# Minibinder replacements against a Spirochaetota ribonuclease H

The target was ribonuclease H from Spirochaetota.

Target sequence: MEKIIVYTDGGCWGNPGVGGWACVVIAEGEARELSGGEKLTTNNRMELTAAISALTAIYNTERFRNIPVLVNIDSQYVKNGITSWIHNWKKNGWKTAAKKPVLNQELWQKLDALNASLNVEWNWVKGHAGVEYNERCDQLCQMEMSKLK

Starting minibinder sequence: DELSRLMSAIIDSDDPERFFAYFDVLEKFMRREGFSGREKAAIYLLLARRMEDKPKAAAFLYRQRREAL

Folding the sequences together gives this model.
Amino acid sequence: MEKIIVYTDGGCWGNPGVGGWACVVIAEGEARELSGGEKLTTNNRMELTAAISALTAIYNTERFRNIPVLVNIDSQYVKNGITSWIHNWKKNGWKTAAKKPVLNQELWQKLDALNASLNVEWNWVKGHAGVEYNERCDQLCQMEMSKLK
Amino acid sequence: DELSRLMSAIIDSDDPERFFAYFDVLEKFMRREGFSGREKAAIYLLLARRMEDKPKAAAFLYRQRREAL
């Protein structure tokens, strides 16, 4: 069974500051690139946005909805949140272990809905060394951020 | 400076969510600034030593140090 392969990246100058996000979606033997930027944002918001954008594109392509998706992500924050922390957040009213409001709740809710609607596996990849599509996502992020300086 | 601010944010984090949020930013900073594996290992060690009262975070940082060397 052929999987859809996704690579994502987010970045931000200053944090908060000018940010960019990118993803590459590989399906049906072809790679498709999506990217964008925001003038005032954070690194974590850009990492979440990249994942949301990739899964939204997949969800909006009806023939892809039942195909397994592998997401390669270099964010521990996003990976740990969507695979682990979110279960408790949904039970406790979106509070952290320290009883503070969970940051970026609205983006987490979007990601959770997409994750539940698709068959997604989350794979954490450390850095960008030697992974061509991770390096491409970084390039796209840098381009988007440069446009908004 | 930005490195000092990021390190302080990590050390002062009071939950895993904030710890990993700032850790991701530190990783991107060190990559963009061209830190070597040895330089990264030194940063992870400094952080781990400052966070021994938070055993899970310290263990994660010690593991990152070993992998960077």

All structures and binding outcomes described here came from computational prediction, not from measurement.

## Helix 2 near the target's tryptophans, and helix 4

The first mutant changed the binder from P to F at position 16 and from Q to G at position 64. Predicted affinity fell sharply. F16, in helix 2, lay against the target's W85 as the proline had. In helix 4, G64 lost the glutamine's hydrogen bond to the target's K126, while elsewhere the binder's A21 gained a backbone hydrogen bond to the target's N44. The lost bond and glycine's tendency to loosen a helix could explain the fall, but the phenylalanine may also have contributed.

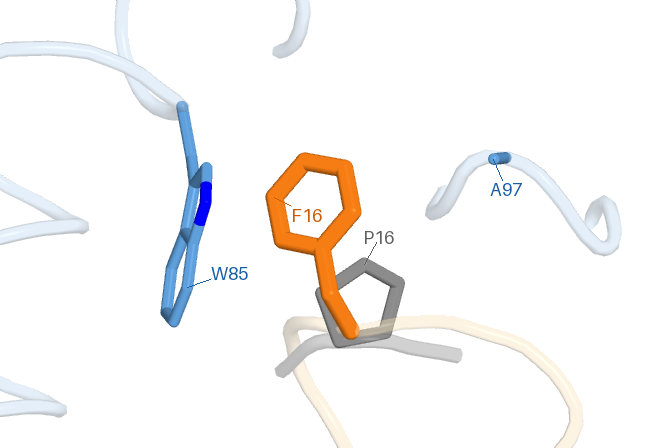
P to F at position 16 beside the target's W85 and A97, with the old side chain in gray, the new one in orange and target residues in blue. Each close-up shows one of several predicted models, with close polar atoms joined by dashes; the discussion ignores those that don't recur across predictions.

The next mutant combined E to P at position 17 with F to Y at position 20, and predicted affinity rose. E17 had touched the target's W85, W89 and T96 and hydrogen-bonded to W89, whereas P17 kept only W85. Y20 rested on the target's Q76 and W85 like the phenylalanine, and the binder's F23 newly reached Q76. In the preceding binder loop, D14 lost its salt bridge to the target's K100, and D15 lost its hold on T96.

With so many contacts gone, the reason for the gain was not obvious. Proline may have steadied the start of helix 2 while removing a charge from an aromatic patch, but neither replacement was tested alone. Both were carried forward in the parent sequence, the best design to that point.

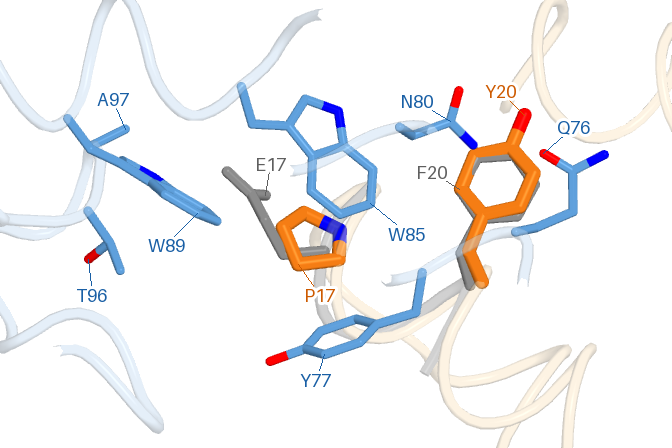
E to P at position 17 and F to Y at position 20, with target residues including Q76, Y77, W85 and W89.

Replacing Y with E at binder position 44, together with Q to I at position 64, lowered predicted affinity greatly. Y44, in helix 3, had only grazed the target's K126, and Q64 had hydrogen-bonded to it. Neither new side chain held a lasting contact with the target. The binder's F23 and D24 also stopped packing against the target's Q76, although P17 reached W89. Isoleucine cannot make glutamine's side-chain hydrogen bond, but removing the tyrosine might equally have disturbed the binder's own packing.

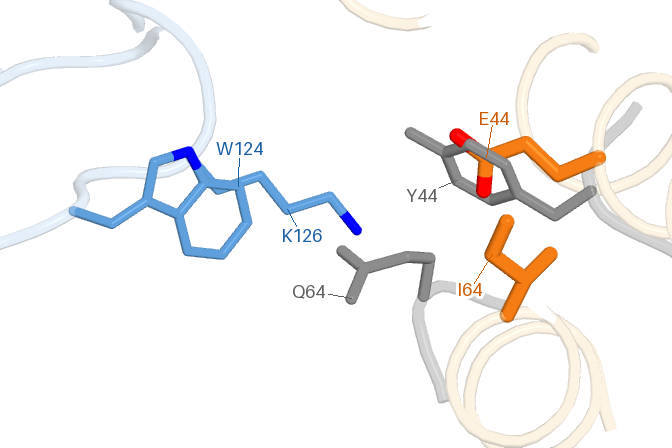
Q to I at position 64 and Y to E at position 44, near the target's W124 and K126.

With P to A at position 16, predicted affinity held about level. Alanine met the target's W85 as proline had, suggesting that a small nonpolar side chain was enough there. The parent sequence kept P16.

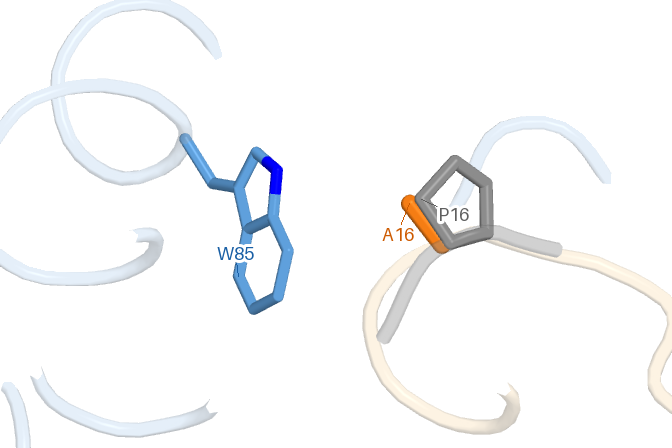
P to A at position 16, next to the target's W85.

## Helix 2 between the aromatic patch and the acidic cluster

Pairing P to L at position 16 with A to M at position 21 made predicted affinity fall. L16 stayed on the target's W85. A21 had touched only the target's Y77, while the longer methionine also reached N44 and L103, and the binder's P17 picked up W89. The extra contacts brought no benefit, perhaps because added bulk at one or both positions kept the helix from settling closely.

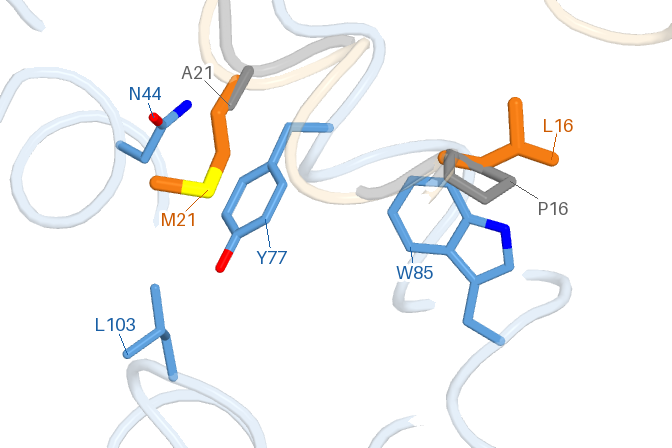
A to M at position 21 and P to L at position 16, with the target's N44, Y77, W85 and L103.

A single replacement, K to T at position 28, caused a steep fall in predicted affinity. K28 had formed salt bridges with the target's D9, E47 and D74, hydrogen-bonded to the backbone of G10 and lain against N43. The mutant could not be placed reliably on the target, so its contacts were unknown. Threonine is short and neutral, and presumably could neither reach the clustered carboxylates nor offset their charge.

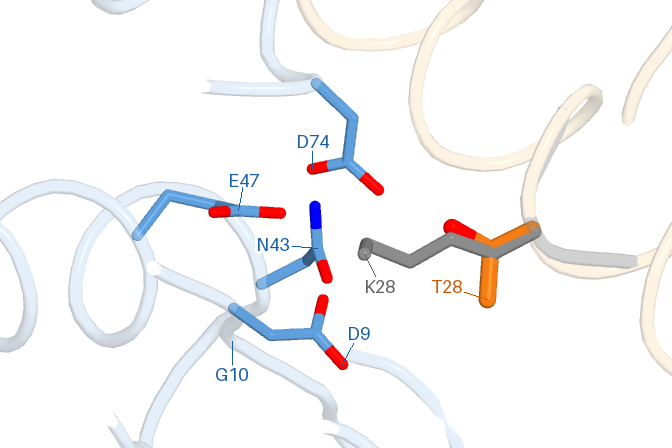
K to T at position 28, overlaid on the parent's pose, with the target's D9, G10, N43, E47 and D74.

Predicted affinity also fell for the mutant carrying A to T at position 21 and K to H at position 28. T21 traded alanine's contact with the target's Y77 for packing and a hydrogen bond at N44. H28 kept none of the lysine's interactions, and the binder's V25 left the target's N43, while F23 and Q64 gained contact with the target's W124. Histidine is shorter than lysine and mostly uncharged at neutral pH, so the missing salt bridges were a likely cause, though the threonine's share was unresolved.

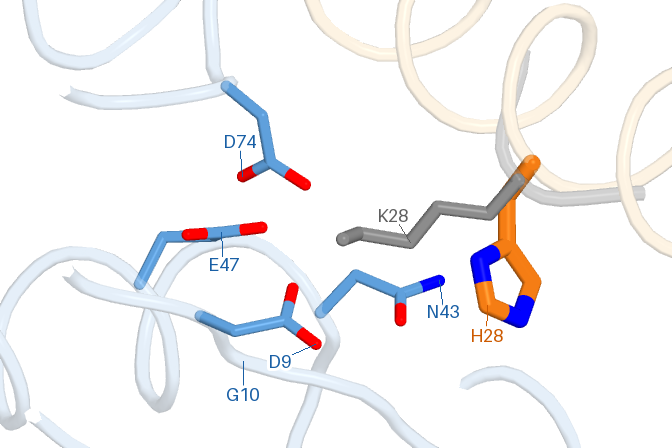
K to H at position 28, with the target's D9, G10, N43, E47 and D74.

Changing P to N at position 17 sent predicted affinity down by a large margin. Asparagine touched the target's Y77 and W89 in addition to the proline's partner, W85. The binder's D14 regained its salt bridge to the target's K100, and R18 met L103. These contacts did not account for the loss. A rigid, nonpolar proline may simply have suited this helix start and its aromatic surroundings better than a flexible, polar residue.

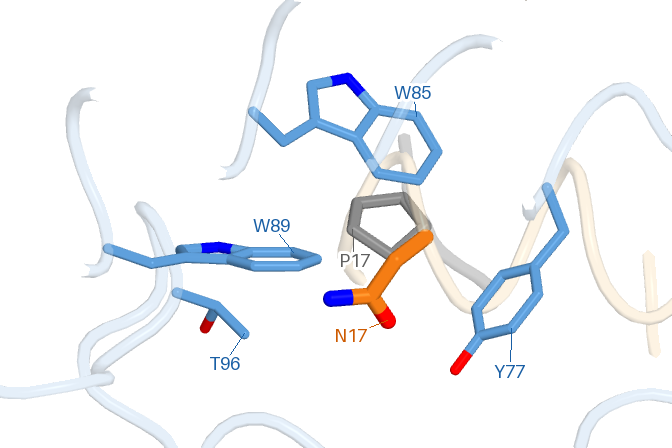
P to N at position 17, with the target's Y77, W85, W89 and T96.

When A was replaced with G at position 21, predicted affinity rose. Alanine had pressed against the target's Y77, whereas glycine only brushed Y77 and N44. The binder's K28 lost its salt bridge to the target's D74 but kept those to D9 and E47. Glycine usually costs helix stability, so the gain suggested a tight spot where removing even a methyl group improved the fit. That reading agreed with the declines in the mutants containing M21 or T21. G21 joined the parent sequence.

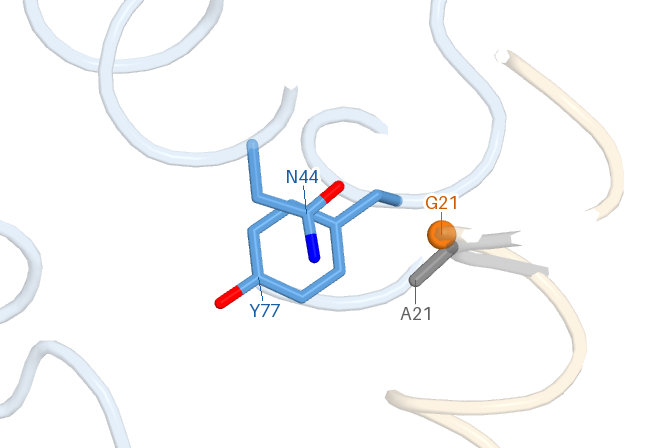
A to G at position 21, beside the target's N44 and Y77.

The mutant with D to Y at position 24 showed a large fall in predicted affinity. D24 had nestled against the target's S75 and Q76, hydrogen-bonding to S75 and to the backbone of Q76 and Y77. With tyrosine, no dependable binding arrangement emerged. A compact carboxylate is well suited to accepting hydrogen bonds from backbone amides at the start of a target helix, and a bulky ring probably could neither fit there nor do that job.

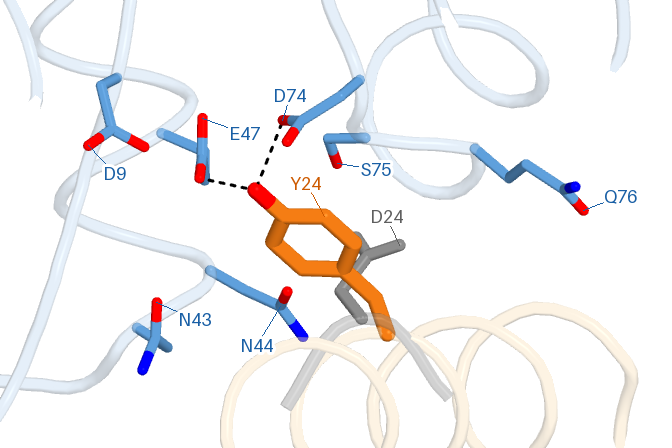
D to Y at position 24, with target residues including N43, N44, D74, S75 and Q76.

P to A at position 16 was tried again, now alongside G21, and predicted affinity was essentially unchanged. Either side chain rested on the target's W85, so the proline ring again seemed dispensable at this position. The replacement was not adopted.

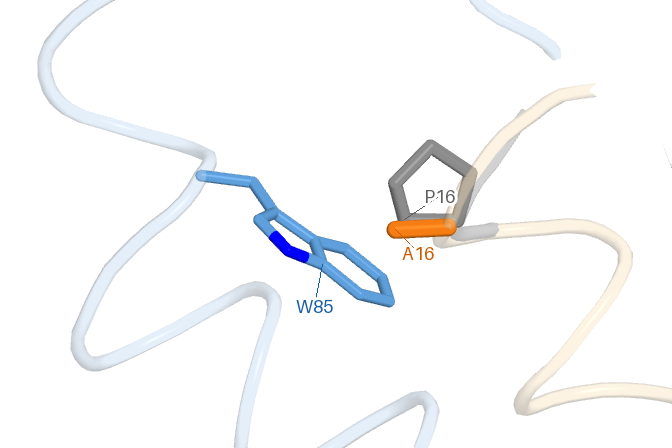
P to A at position 16, with the target's W85.

Predicted affinity dropped steeply with G to K at position 21 and R to F at position 31. In the parent sequence, G21 had skimmed the target's N44 and Y77, and R31 had leaned on and hydrogen-bonded to the target's H128. The mutant's position on the target was too uncertain to assign contacts. Lysine may have crowded the space at position 21, and phenylalanine could not supply arginine's hydrogen bond. Either or both could have been responsible.

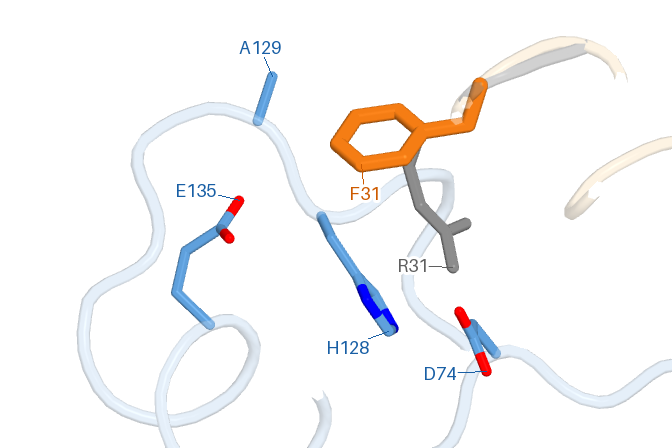
R to F at position 31, overlaid on the parent's pose, with the target's D74, H128, A129 and E135.

## Around the target's Q76 and K126

Shortening E to D at position 67 left predicted affinity about where it was. Both acids formed a salt bridge from helix 4 to the target's K126, whose flexible side chain could probably accommodate either length. E67 stayed in the parent sequence.

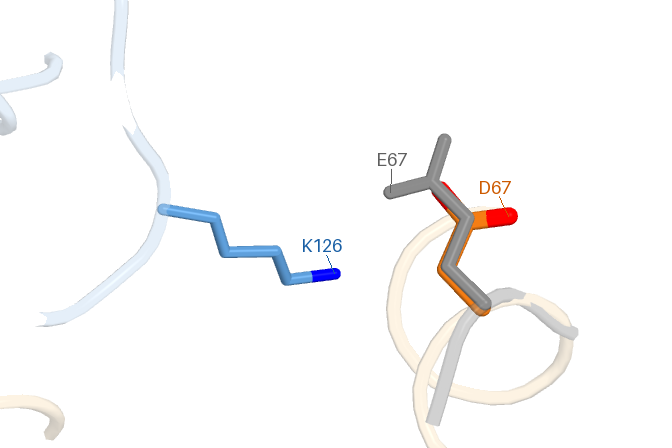
E to D at position 67, with the target's K126.

F to Y at position 23 likewise made no appreciable difference to predicted affinity. Both rings lay against the target's Q76, and the added hydroxyl found no new partner on the target. F23 was retained.

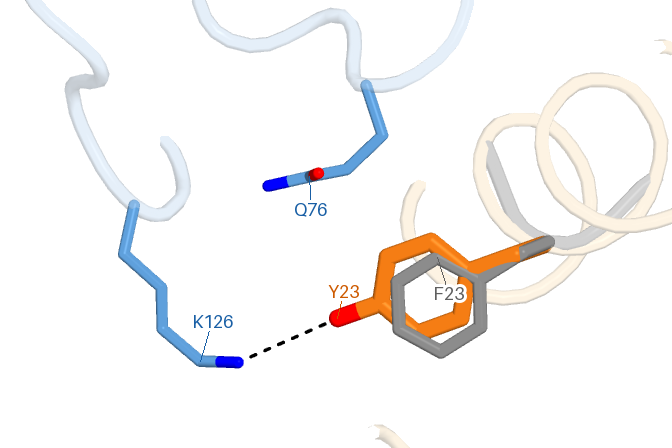
F to Y at position 23, near the target's Q76 and K126.

The mutant with Y to D at position 20 and D to E at position 24 had much lower predicted affinity. D20 still touched the target's W85 and hydrogen-bonded to N80, but lost the tyrosine's contact with Q76. E24 preserved the hydrogen bonds to the target's S75 and the Q76 and Y77 backbone, and added one to N43. However, it brought its negative charge close to the target's E47.

The changes spread along the binder's helix 2. K28 lost its salt bridge to the target's D9, P17 left Y77 and F23 left Q76. New contacts from R18, V25 and K28 to the target's L103, N15 and N43, respectively, did not compensate. Charge repulsion and the missing aromatic ring were both plausible causes, and this mutant could not separate them.

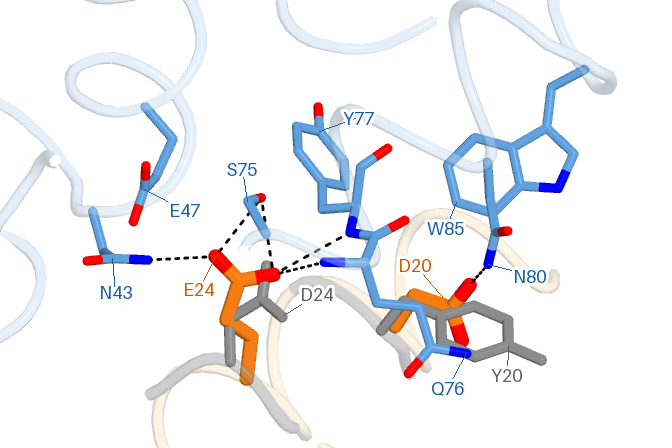
D to E at position 24 and Y to D at position 20, with target residues including E47, S75, Q76, N80 and W85.

After A to M at position 68, predicted affinity remained much the same. Methionine, like alanine, made only glancing contact with the target's K126, which suggested that this position lay at the edge of the interface. The replacement was not kept.

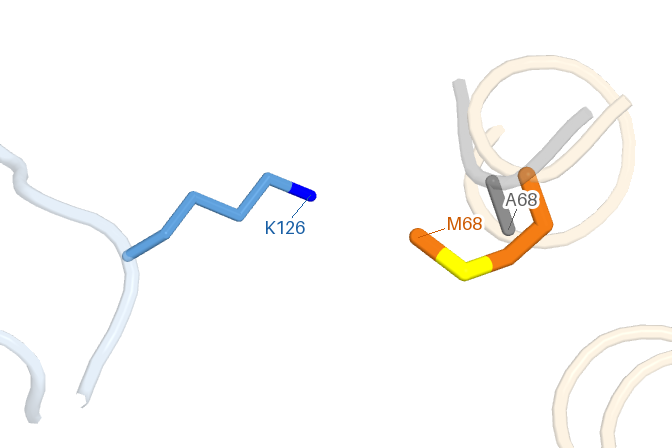
A to M at position 68, near the target's K126.

## What this target wants from a binder

The best design carried E to P at position 17, F to Y at position 20 and A to G at position 21. Its predicted affinity was far above that of the starting design, and its interface was modelled with confidence.

Final sequence: DELSRLMSAIIDSDDPPRFYGYFDVLEKFMRREGFSGREKAAIYLLLARRMEDKPKAAAFLYRQRREAL

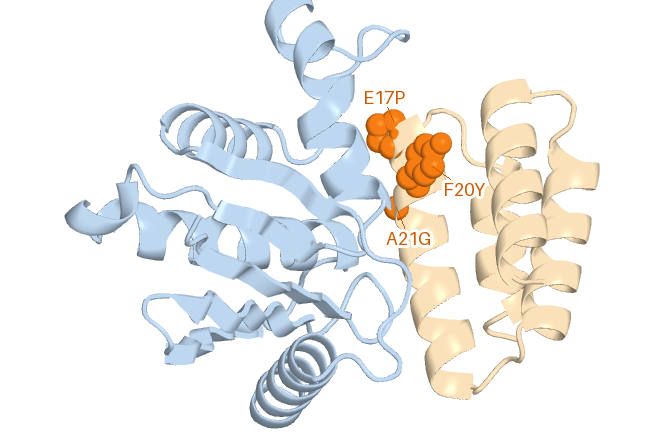
The whole final complex, with the target in pale blue, the binder in pale orange and the side chains that differ from the start as orange spheres.

The predictions favored a closely seated helix 2 with polar anchors at positions 24 and 28. The binder's D24 offered a short acid to the target's S75 and neighboring backbone, while K28 extended a long, positive side chain to the target's D9 and E47. Toward the start of the helix, the favored binder residues were proline or alanine at 16 against the target's W85, proline at 17 against Y77, W85 and W89, and glycine at 21. Aromatic rings at binder positions 20 and 23 covered the target's Q76, with either phenylalanine or tyrosine accepted at 23.

Around this core, the binder's V25 and F60 met the target's N43 and Q76, respectively, but were never varied. The binder's R31 and Q64 hydrogen-bonded to the target's H128 and K126 and appeared worth keeping, although they were only changed in combination with other positions. Either acid served at binder position 67, and position 68 tolerated alanine or methionine.

The predictions argued most clearly against a short, neutral residue at 28, a bulky ring at 24 and asparagine at 17. Mutants with larger side chains at 16 or 21, or with glutamate at 24, also fared worse, though always alongside another replacement. Close fit and matched charge appeared to matter more than additional contacts.